Reshaping a nanobody against an Aspergillus cyanovirin-N domain protein

The target, a cyanovirin-N domain-containing protein from Aspergillus: MAPKTLLVTLALASGALSAVTGTFARYLGGNCSVLAGTNTIVENSCFNIEGFPYTGFAGAVVSGACEDASKTPTLNLYLDPGCETNFFTSFTMGAEEQCVTEAGSVQSATLVCA

The starting nanobody, numbered sequentially like the target: QVQLQESGGGLVQAGGSLRLSCTYSGQTSSIVGVGWFRQAPGKERETVATIIFTASFIQYADAVKGRFTISRDNAKDTVYLEMNSLKPEDTAVYYCASAAFTGGNLAFVNWGQGTQVTVSS

Predicted complex (target, then binder):
């Protein structure tokens, strides 16, 4: 057996959880048919975007996990910048995107464990 | 660069009709859609209608649904706003703007100078 499993892979077995990183995607058209924008978002950060007449949203976990195993990665969307006012909608995220059909000119989003 | 020019504004009596034109030129291959906006004195600019070419998507503000129609003449690089059953509250400067991807997001990036629409009672 080749010793290619040498020391490198041992660092990955630490089991330490990191903050959740996910995707936040915005769509036009029915059933999230046309991508209008996408970005990565990190747990407990606020991502600001310019408003646009989006008709759908989605997100998926890229890496990390909630420190509290009873909580789930969740996107909170707002119609104002800053993730504090004009709450619009919220949805949970898993490993794959699922289309959330909601029409709104979202201007900020935050990823939380809730 | 993209340039947009509105035309077709004017004075019209309530209940009347106007057709606005938004002609775009320059690097038009980047244009994904066009939006019509309006701004009345002392008010914030608001979206009126949006057309996205690649998605065959059209959306109207609630205040204009059923009265206004947005359309595209691709051969003339022009988007129209047909305004019917006009009301005094439709009085505003109307702007068109081109939508394009900027930094991976769709946004309205280039704006025309505006055309005045005045609806008298």
């Amino acid at each position: 057996m080749a010793p290619k499993t040498l020391l490198v892979t041992l660092a990955l077995a630490s089991g330490a959880l990191s903050a959740v990183t996910g995707t936040f995607a915005r769509y036009l058209g029915g059933n999230c048919s046309v991508l209008a924008g996408t970005n990565t978002i990190v747990e407990n950060s606020c991502f600001n975007i310019e408003g646009f007449p989006y008709t759908g949203f989605a997100g998926a976990v890229v890496s990390g996990a909630c420190e509290d195993a009873s909580k789930t990665p969740t996107l909170n969307l707002y119609l104002d910048p800053g993730c504090e006012t004009n709450f619009f909608t919220s949805f949970t995220m898993g490993a794959e995107e699922q289309c959330v059909t909601e029409a709104g000119s979202v201007q900020s989003a935050t990823l939380v464990c809730a | 660069q993209v340039q947009l020019q509105e035309s077709g504004g004017g004075l019209v009596q309530a209940g009347g009709s106007l057709r606005l034109s938004c002609t775009y030129s320059g690097q038009t291959s980047s244009i994904v859609g066009v939006g019509w906006f309006r701004q009345a004195p002392g008010k914030e600019r608001e979206t009126v209608a949006t057309i996205i070419f690649t998605a065959s998507f059209i959306q109207y503000a609630d205040a204009v649904k059923g009265r206004f129609t947005i359309s595209r003449d691709n051969a003339k690089d022009t988007v129209y706003l047909e305004m019917n059953s006009l009301k005094p509250e439709d009085t505003a400067v109307y702007y068109c703007a081109s939508a394009a991807f900027t930094g991976g997001n769709l946004a309205f990036v280039n704006w025309g100078q505006g055309t005045q629409v005045t609806v008298s009672s």

Every structure and binding effect here is a computational prediction, and none was measured.

The first design combined the nanobody replacements F57L, A99P and G104S, and predicted binding was much weaker. In CDR2, F57 had rested against the target's L28, G29 and T55, while A99 in CDR3 touched target F52. Leucine removed the ring and proline restricted the backbone, but the variant could not be placed reliably, so its contacts were unknown.

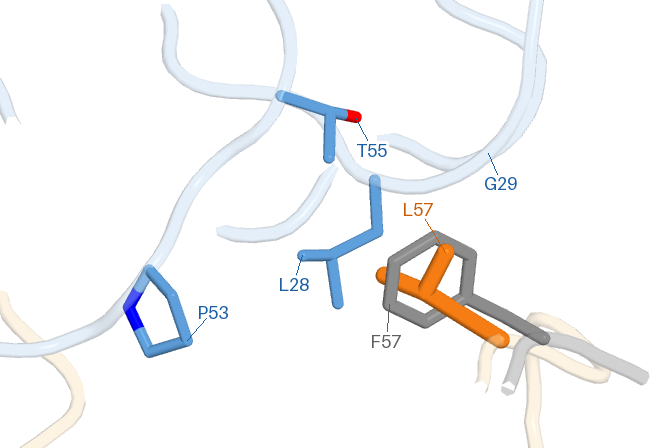
Nanobody F57L beside L28, G29, P53 and T55, with the old side chain gray, the new one orange and target residues blue. Here and below, any dashes link polar atoms that lie close in one sampled model; the text follows the consensus of the predictions, so the two can differ.

T50V, N105G and L106Y brought a large predicted loss. The nanobody's T50 had met target P53, and its N105 had hydrogen-bonded to target R26. L106, in CDR3, had paired its backbone with target A36 while its side chain lay against A36 and F52. Glycine removed N105's polar side chain, and tyrosine may have crowded the leucine's site.

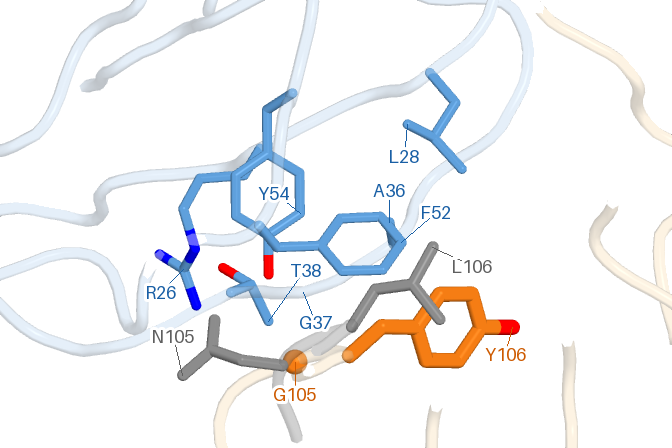
L106Y and N105G near target R26, A36 and F52.

Joining N105G and L106Y with F108Y also made the modelled interaction far weaker, again without a dependable pose. CDR3's F108 had touched target F52 and P53, and tyrosine kept its ring. Suspicion fell on the pair shared with the previous design, though neither replacement was tested alone.

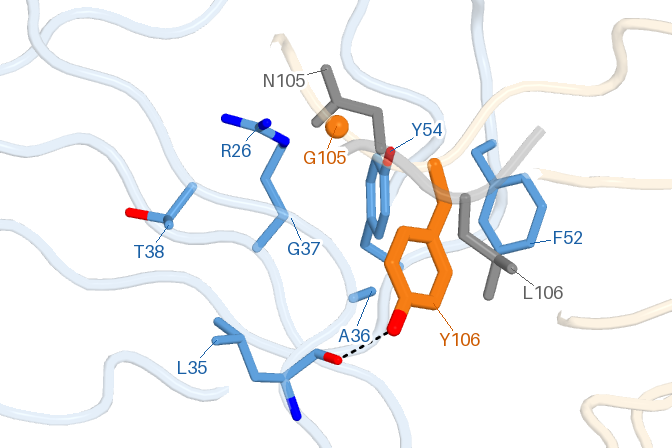
L106Y and N105G with target R26, L35, A36 and F52.

F57S, A99L and N105Y were predicted to diminish binding sharply. Serine gave up the ring beside target L28, leucine added bulk by target F52, and tyrosine displaced the amide-bearing side chain that had reached R26. Where this variant sat was uncertain.

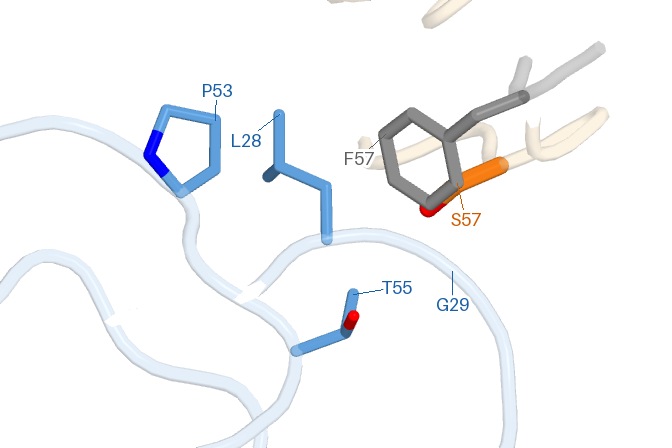
F57S beside target L28, G29, P53 and T55.

With T50K, G104Y and L106F, predicted binding fell steeply. Lysine put a charge where threonine had met target P53, and CDR3's G104 had only grazed the target strand from A36 to T38. Two new rings near that strand may have been hard to accommodate.

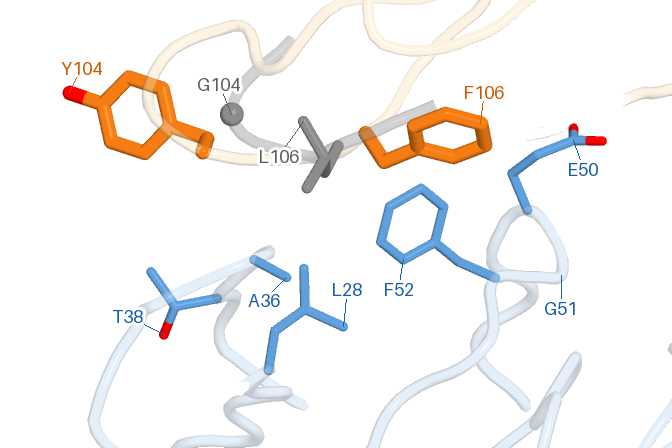
L106F and G104Y near target A36, T38 and F52.

A large predicted loss followed F57W, F101V and G104E. CDR3's F101 had leaned on target A36, which the shorter valine might have struggled to reach. Tryptophan enlarged the ring by target L28 and glutamate added charge beside the A36 strand, but no trustworthy arrangement emerged to separate these effects.

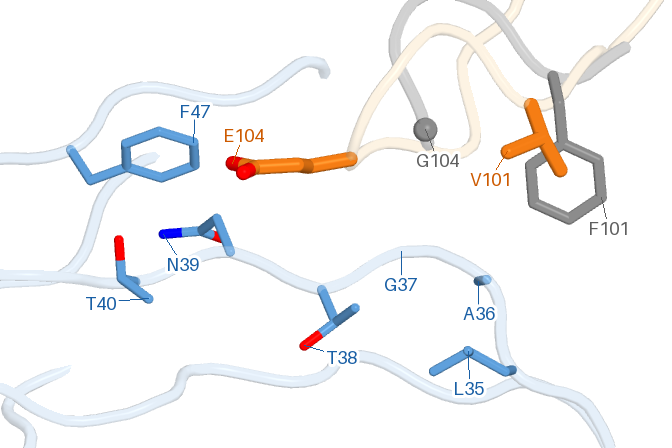
G104E and F101V along target L35 to T40.

F101L, G104D and L106F weakened the modelled interaction, though less severely. Both nanobody side chains resting on target A36 changed shape, and a flexible glycine became acidic. The pose was doubtful, leaving the milder loss unexplained.

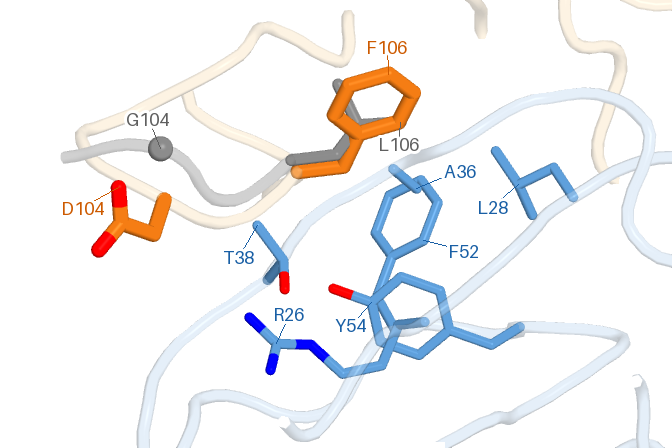
L106F and G104D near target A36, T38 and F52.

Predicted binding was far weaker with N105L, L106V and A107V. Leucine could not reproduce N105's hydrogen bond to target R26, and A107 had only brushed target E50 and F52. Adjacent valines, which branch close to the backbone, may have disturbed the stretch of CDR3 paired with target A36.

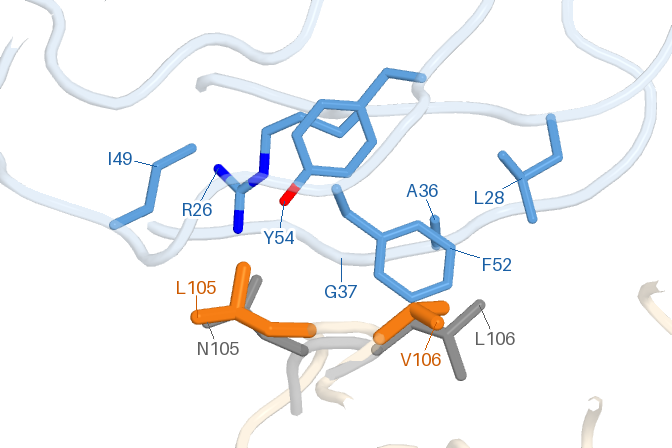
N105L and L106V laid onto the earlier pose, near target R26, A36 and F52.

The design with I52V, F57S and F101M suffered a heavy predicted loss. The nanobody's I52 had nestled against the target's L28 and F52, so shortening it along with F57 withdrew nonpolar surface around L28. Methionine also replaced the ring at target A36. No binding mode was convincing.

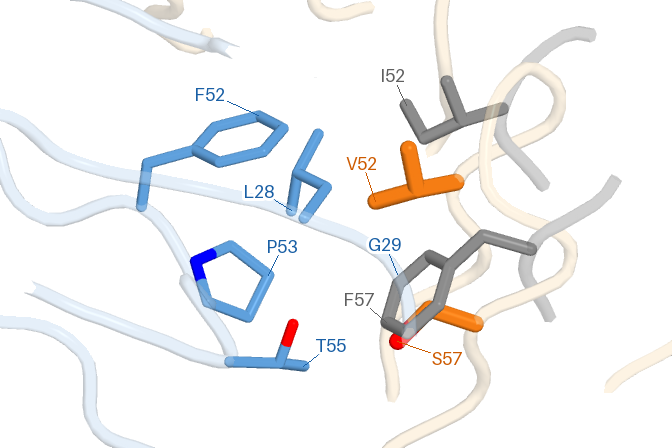
I52V and F57S near target L28, G29, F52 and P53.

V34S, N105G and L106E made the modelled interaction much weaker. The nanobody's V34, in CDR1, had made no consistent contact with the target. Glycine again removed the side chain that reached target R26, while glutamate brought charge to the oily site at target A36 and F52, probably a poor match.

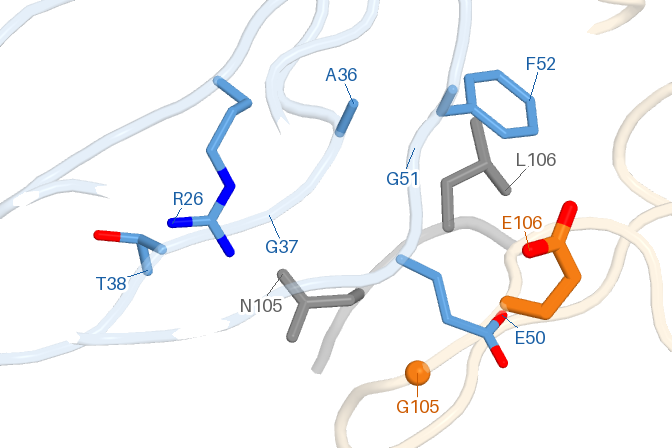
N105G and L106E laid onto the earlier pose, near target R26, A36 and F52.

T50N, F101K and L106M were predicted to diminish binding greatly. Asparagine was more polar than the threonine by target P53, and flexible chains, one charged, replaced the ring and leucine on target A36. That nonpolar patch may have preferred firmer shapes, though the variant's placement was unreliable.

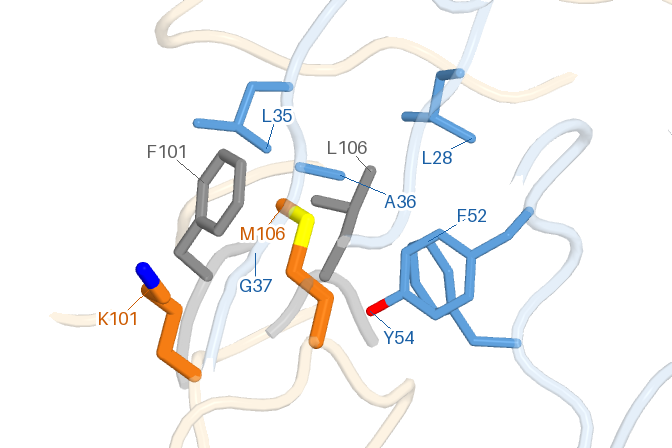
L106M and F101K near target L35, A36 and F52.

A55V, F101Y and F108Y produced a predicted gain and became the running best. In CDR2, A55 had touched target V34, and the larger valine reached G29 as well. Y101 kept the contact with target A36 and added a hydrogen bond to the backbone of target L35, presumably through its new hydroxyl. Y108 stayed on target F52 but left P53, which the nanobody's F57 and Q59 now met. Nanobody N105 lost its bond to R26 and settled against target G37. Modest additions that preserved each side chain's character seemed to suit this surface, although none could be credited alone.

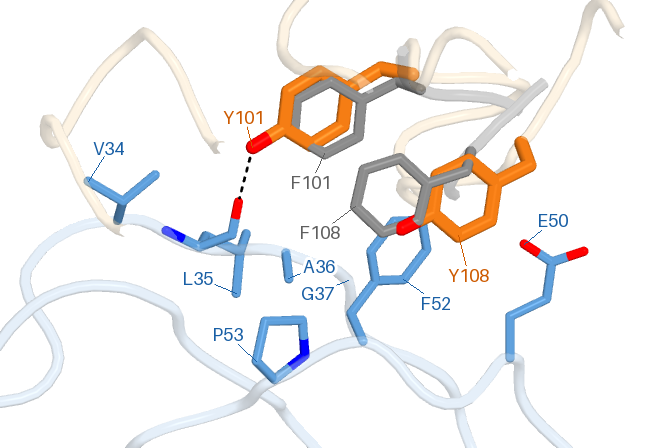
F101Y and F108Y with target L35, A36, E50, F52 and P53.

On that new background, I52Y, Q59N and Y108L led to much weaker predicted binding. Nanobody I52, by then only skimming target L28, became a bulky ring. CDR2's Q59 lost reach toward target P53, and position 108 lost its aromatic contact with target F52. The resulting pose was too uncertain to interpret.

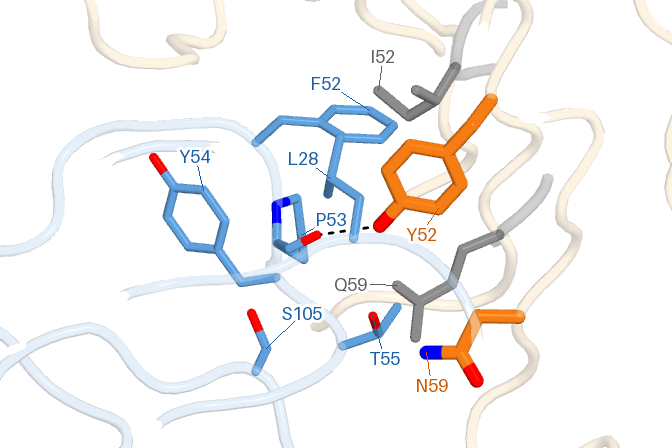
I52Y and Q59N near target L28, F52, P53 and S105.

Q59R, Y101I and Y108F carried a large predicted loss against the running best. Isoleucine had no side-chain group to bond with the backbone of target L35, and arginine brought length and charge beside target P53. Position 108 merely returned to its original ring, so the other replacements seemed likelier causes.

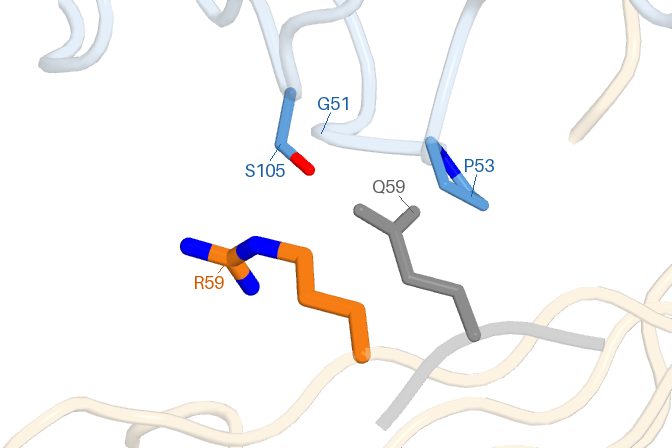
Q59R beside target G51, P53 and S105.

The modelled interaction got far weaker with V55M, N105R and A107P. V55 had fitted against the target's G29 and V34, and nanobody N105 had lain along target G37, hydrogen-bonded to the T38 backbone. Longer side chains may have overfilled both places, while proline constrained the backbone right after L106.

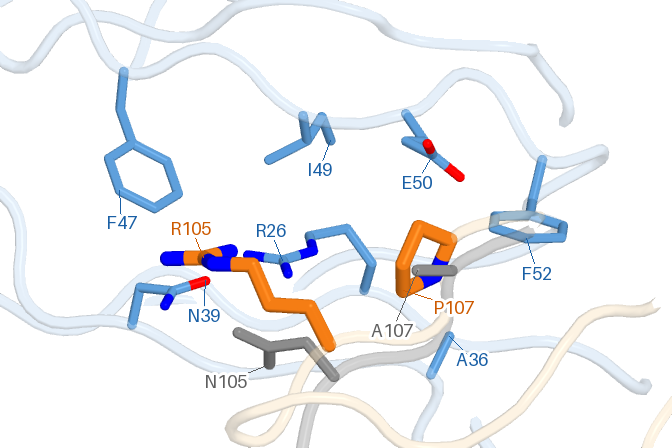
N105R and A107P laid onto the earlier pose, near target R26, A36 and F52.

F57G, I58T and A99I were predicted to boost binding greatly, and this design became the running best. Isoleucine kept alanine's contact with target F52 while offering more nonpolar surface. F57 had rested on target P53, which G57 hardly touched, and T58 just reached P53 where I58 had made no consistent contact. Nanobody T50 also left P53, but Q59 gained contact with target F52 and a hydrogen bond to the target's G51 backbone, and Y108 reached target E50. The interface may have settled more snugly around this target loop. Earlier designs that shrank F57 or enlarged A99 had lost ground, so the particular side chains or their companions probably mattered.

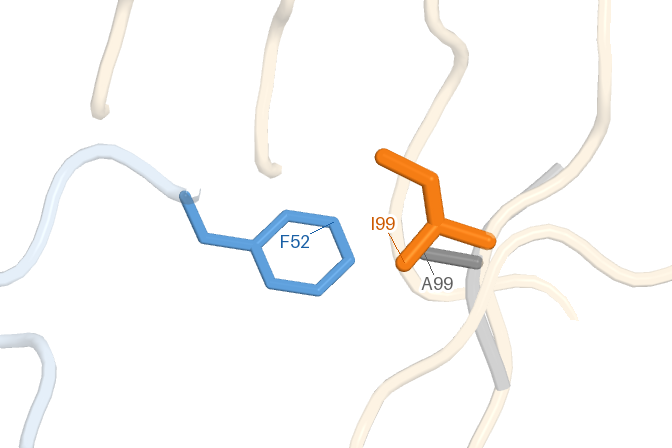
A99I beside target F52.

V55Q, G104M and N105T gave a predicted loss. V55 had by then touched the target's L28, G29 and V34, whereas the polar glutamine kept only L28. M104 found target L35, but Y101 lost its contact with target A36. T105 stayed by target G37 without the hydrogen bond to T38. The methionine's new contact apparently did not repay what was given up.

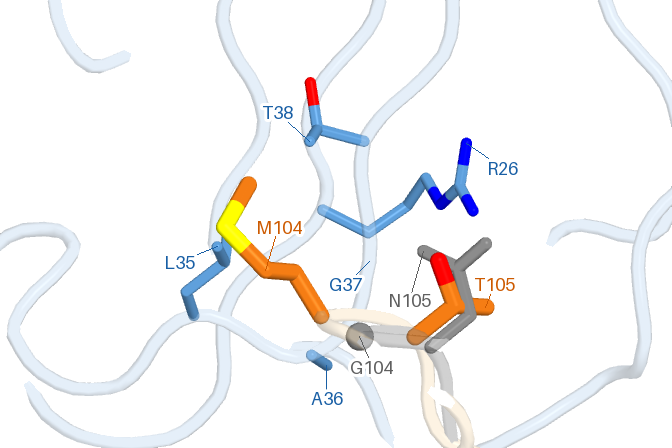
N105T and G104M near target L35, A36, G37 and T38.

The best design overall carried A55V, F57G, I58T, A99I, F101Y and F108Y. Its modelled interface was confident, and its predicted binding was much stronger than the starting nanobody's.

Its sequence: QVQLQESGGGLVQAGGSLRLSCTYSGQTSSIVGVGWFRQAPGKERETVATIIFTVSGTQYADAVKGRFTISRDNAKDTVYLEMNSLKPEDTAVYYCASIAYTGGNLAYVNWGQGTQVTVSS

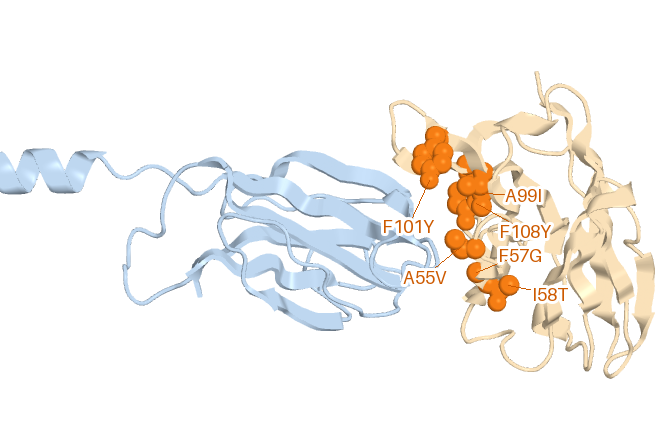
The final complex, with the target pale blue, the nanobody pale orange and side chains that differ from the start as orange spheres.

The predictions favored nonpolar cover for the target's F52, from the nanobody's I99, L106 and aromatic Y108, and compact branched side chains, I52 and V55, around target L28. They also favored neutral polar groups that could reach exposed target backbone: Y101 to L35, N105 to T38, and Q59 to G51, with Q59 also bonding to the target's S105. L106 tied the site together by pairing its backbone with target A36. The nanobody's ring at 57 and its hydrogen bond to target R26 were dispensable in the best design.

The predictions argued against replacing nanobody G104, N105 or L106, putting a nonaromatic residue at 101, or adding charges or prolines at the interface. Since replacements always came in groups, these are cautions about combinations rather than verdicts on single residues.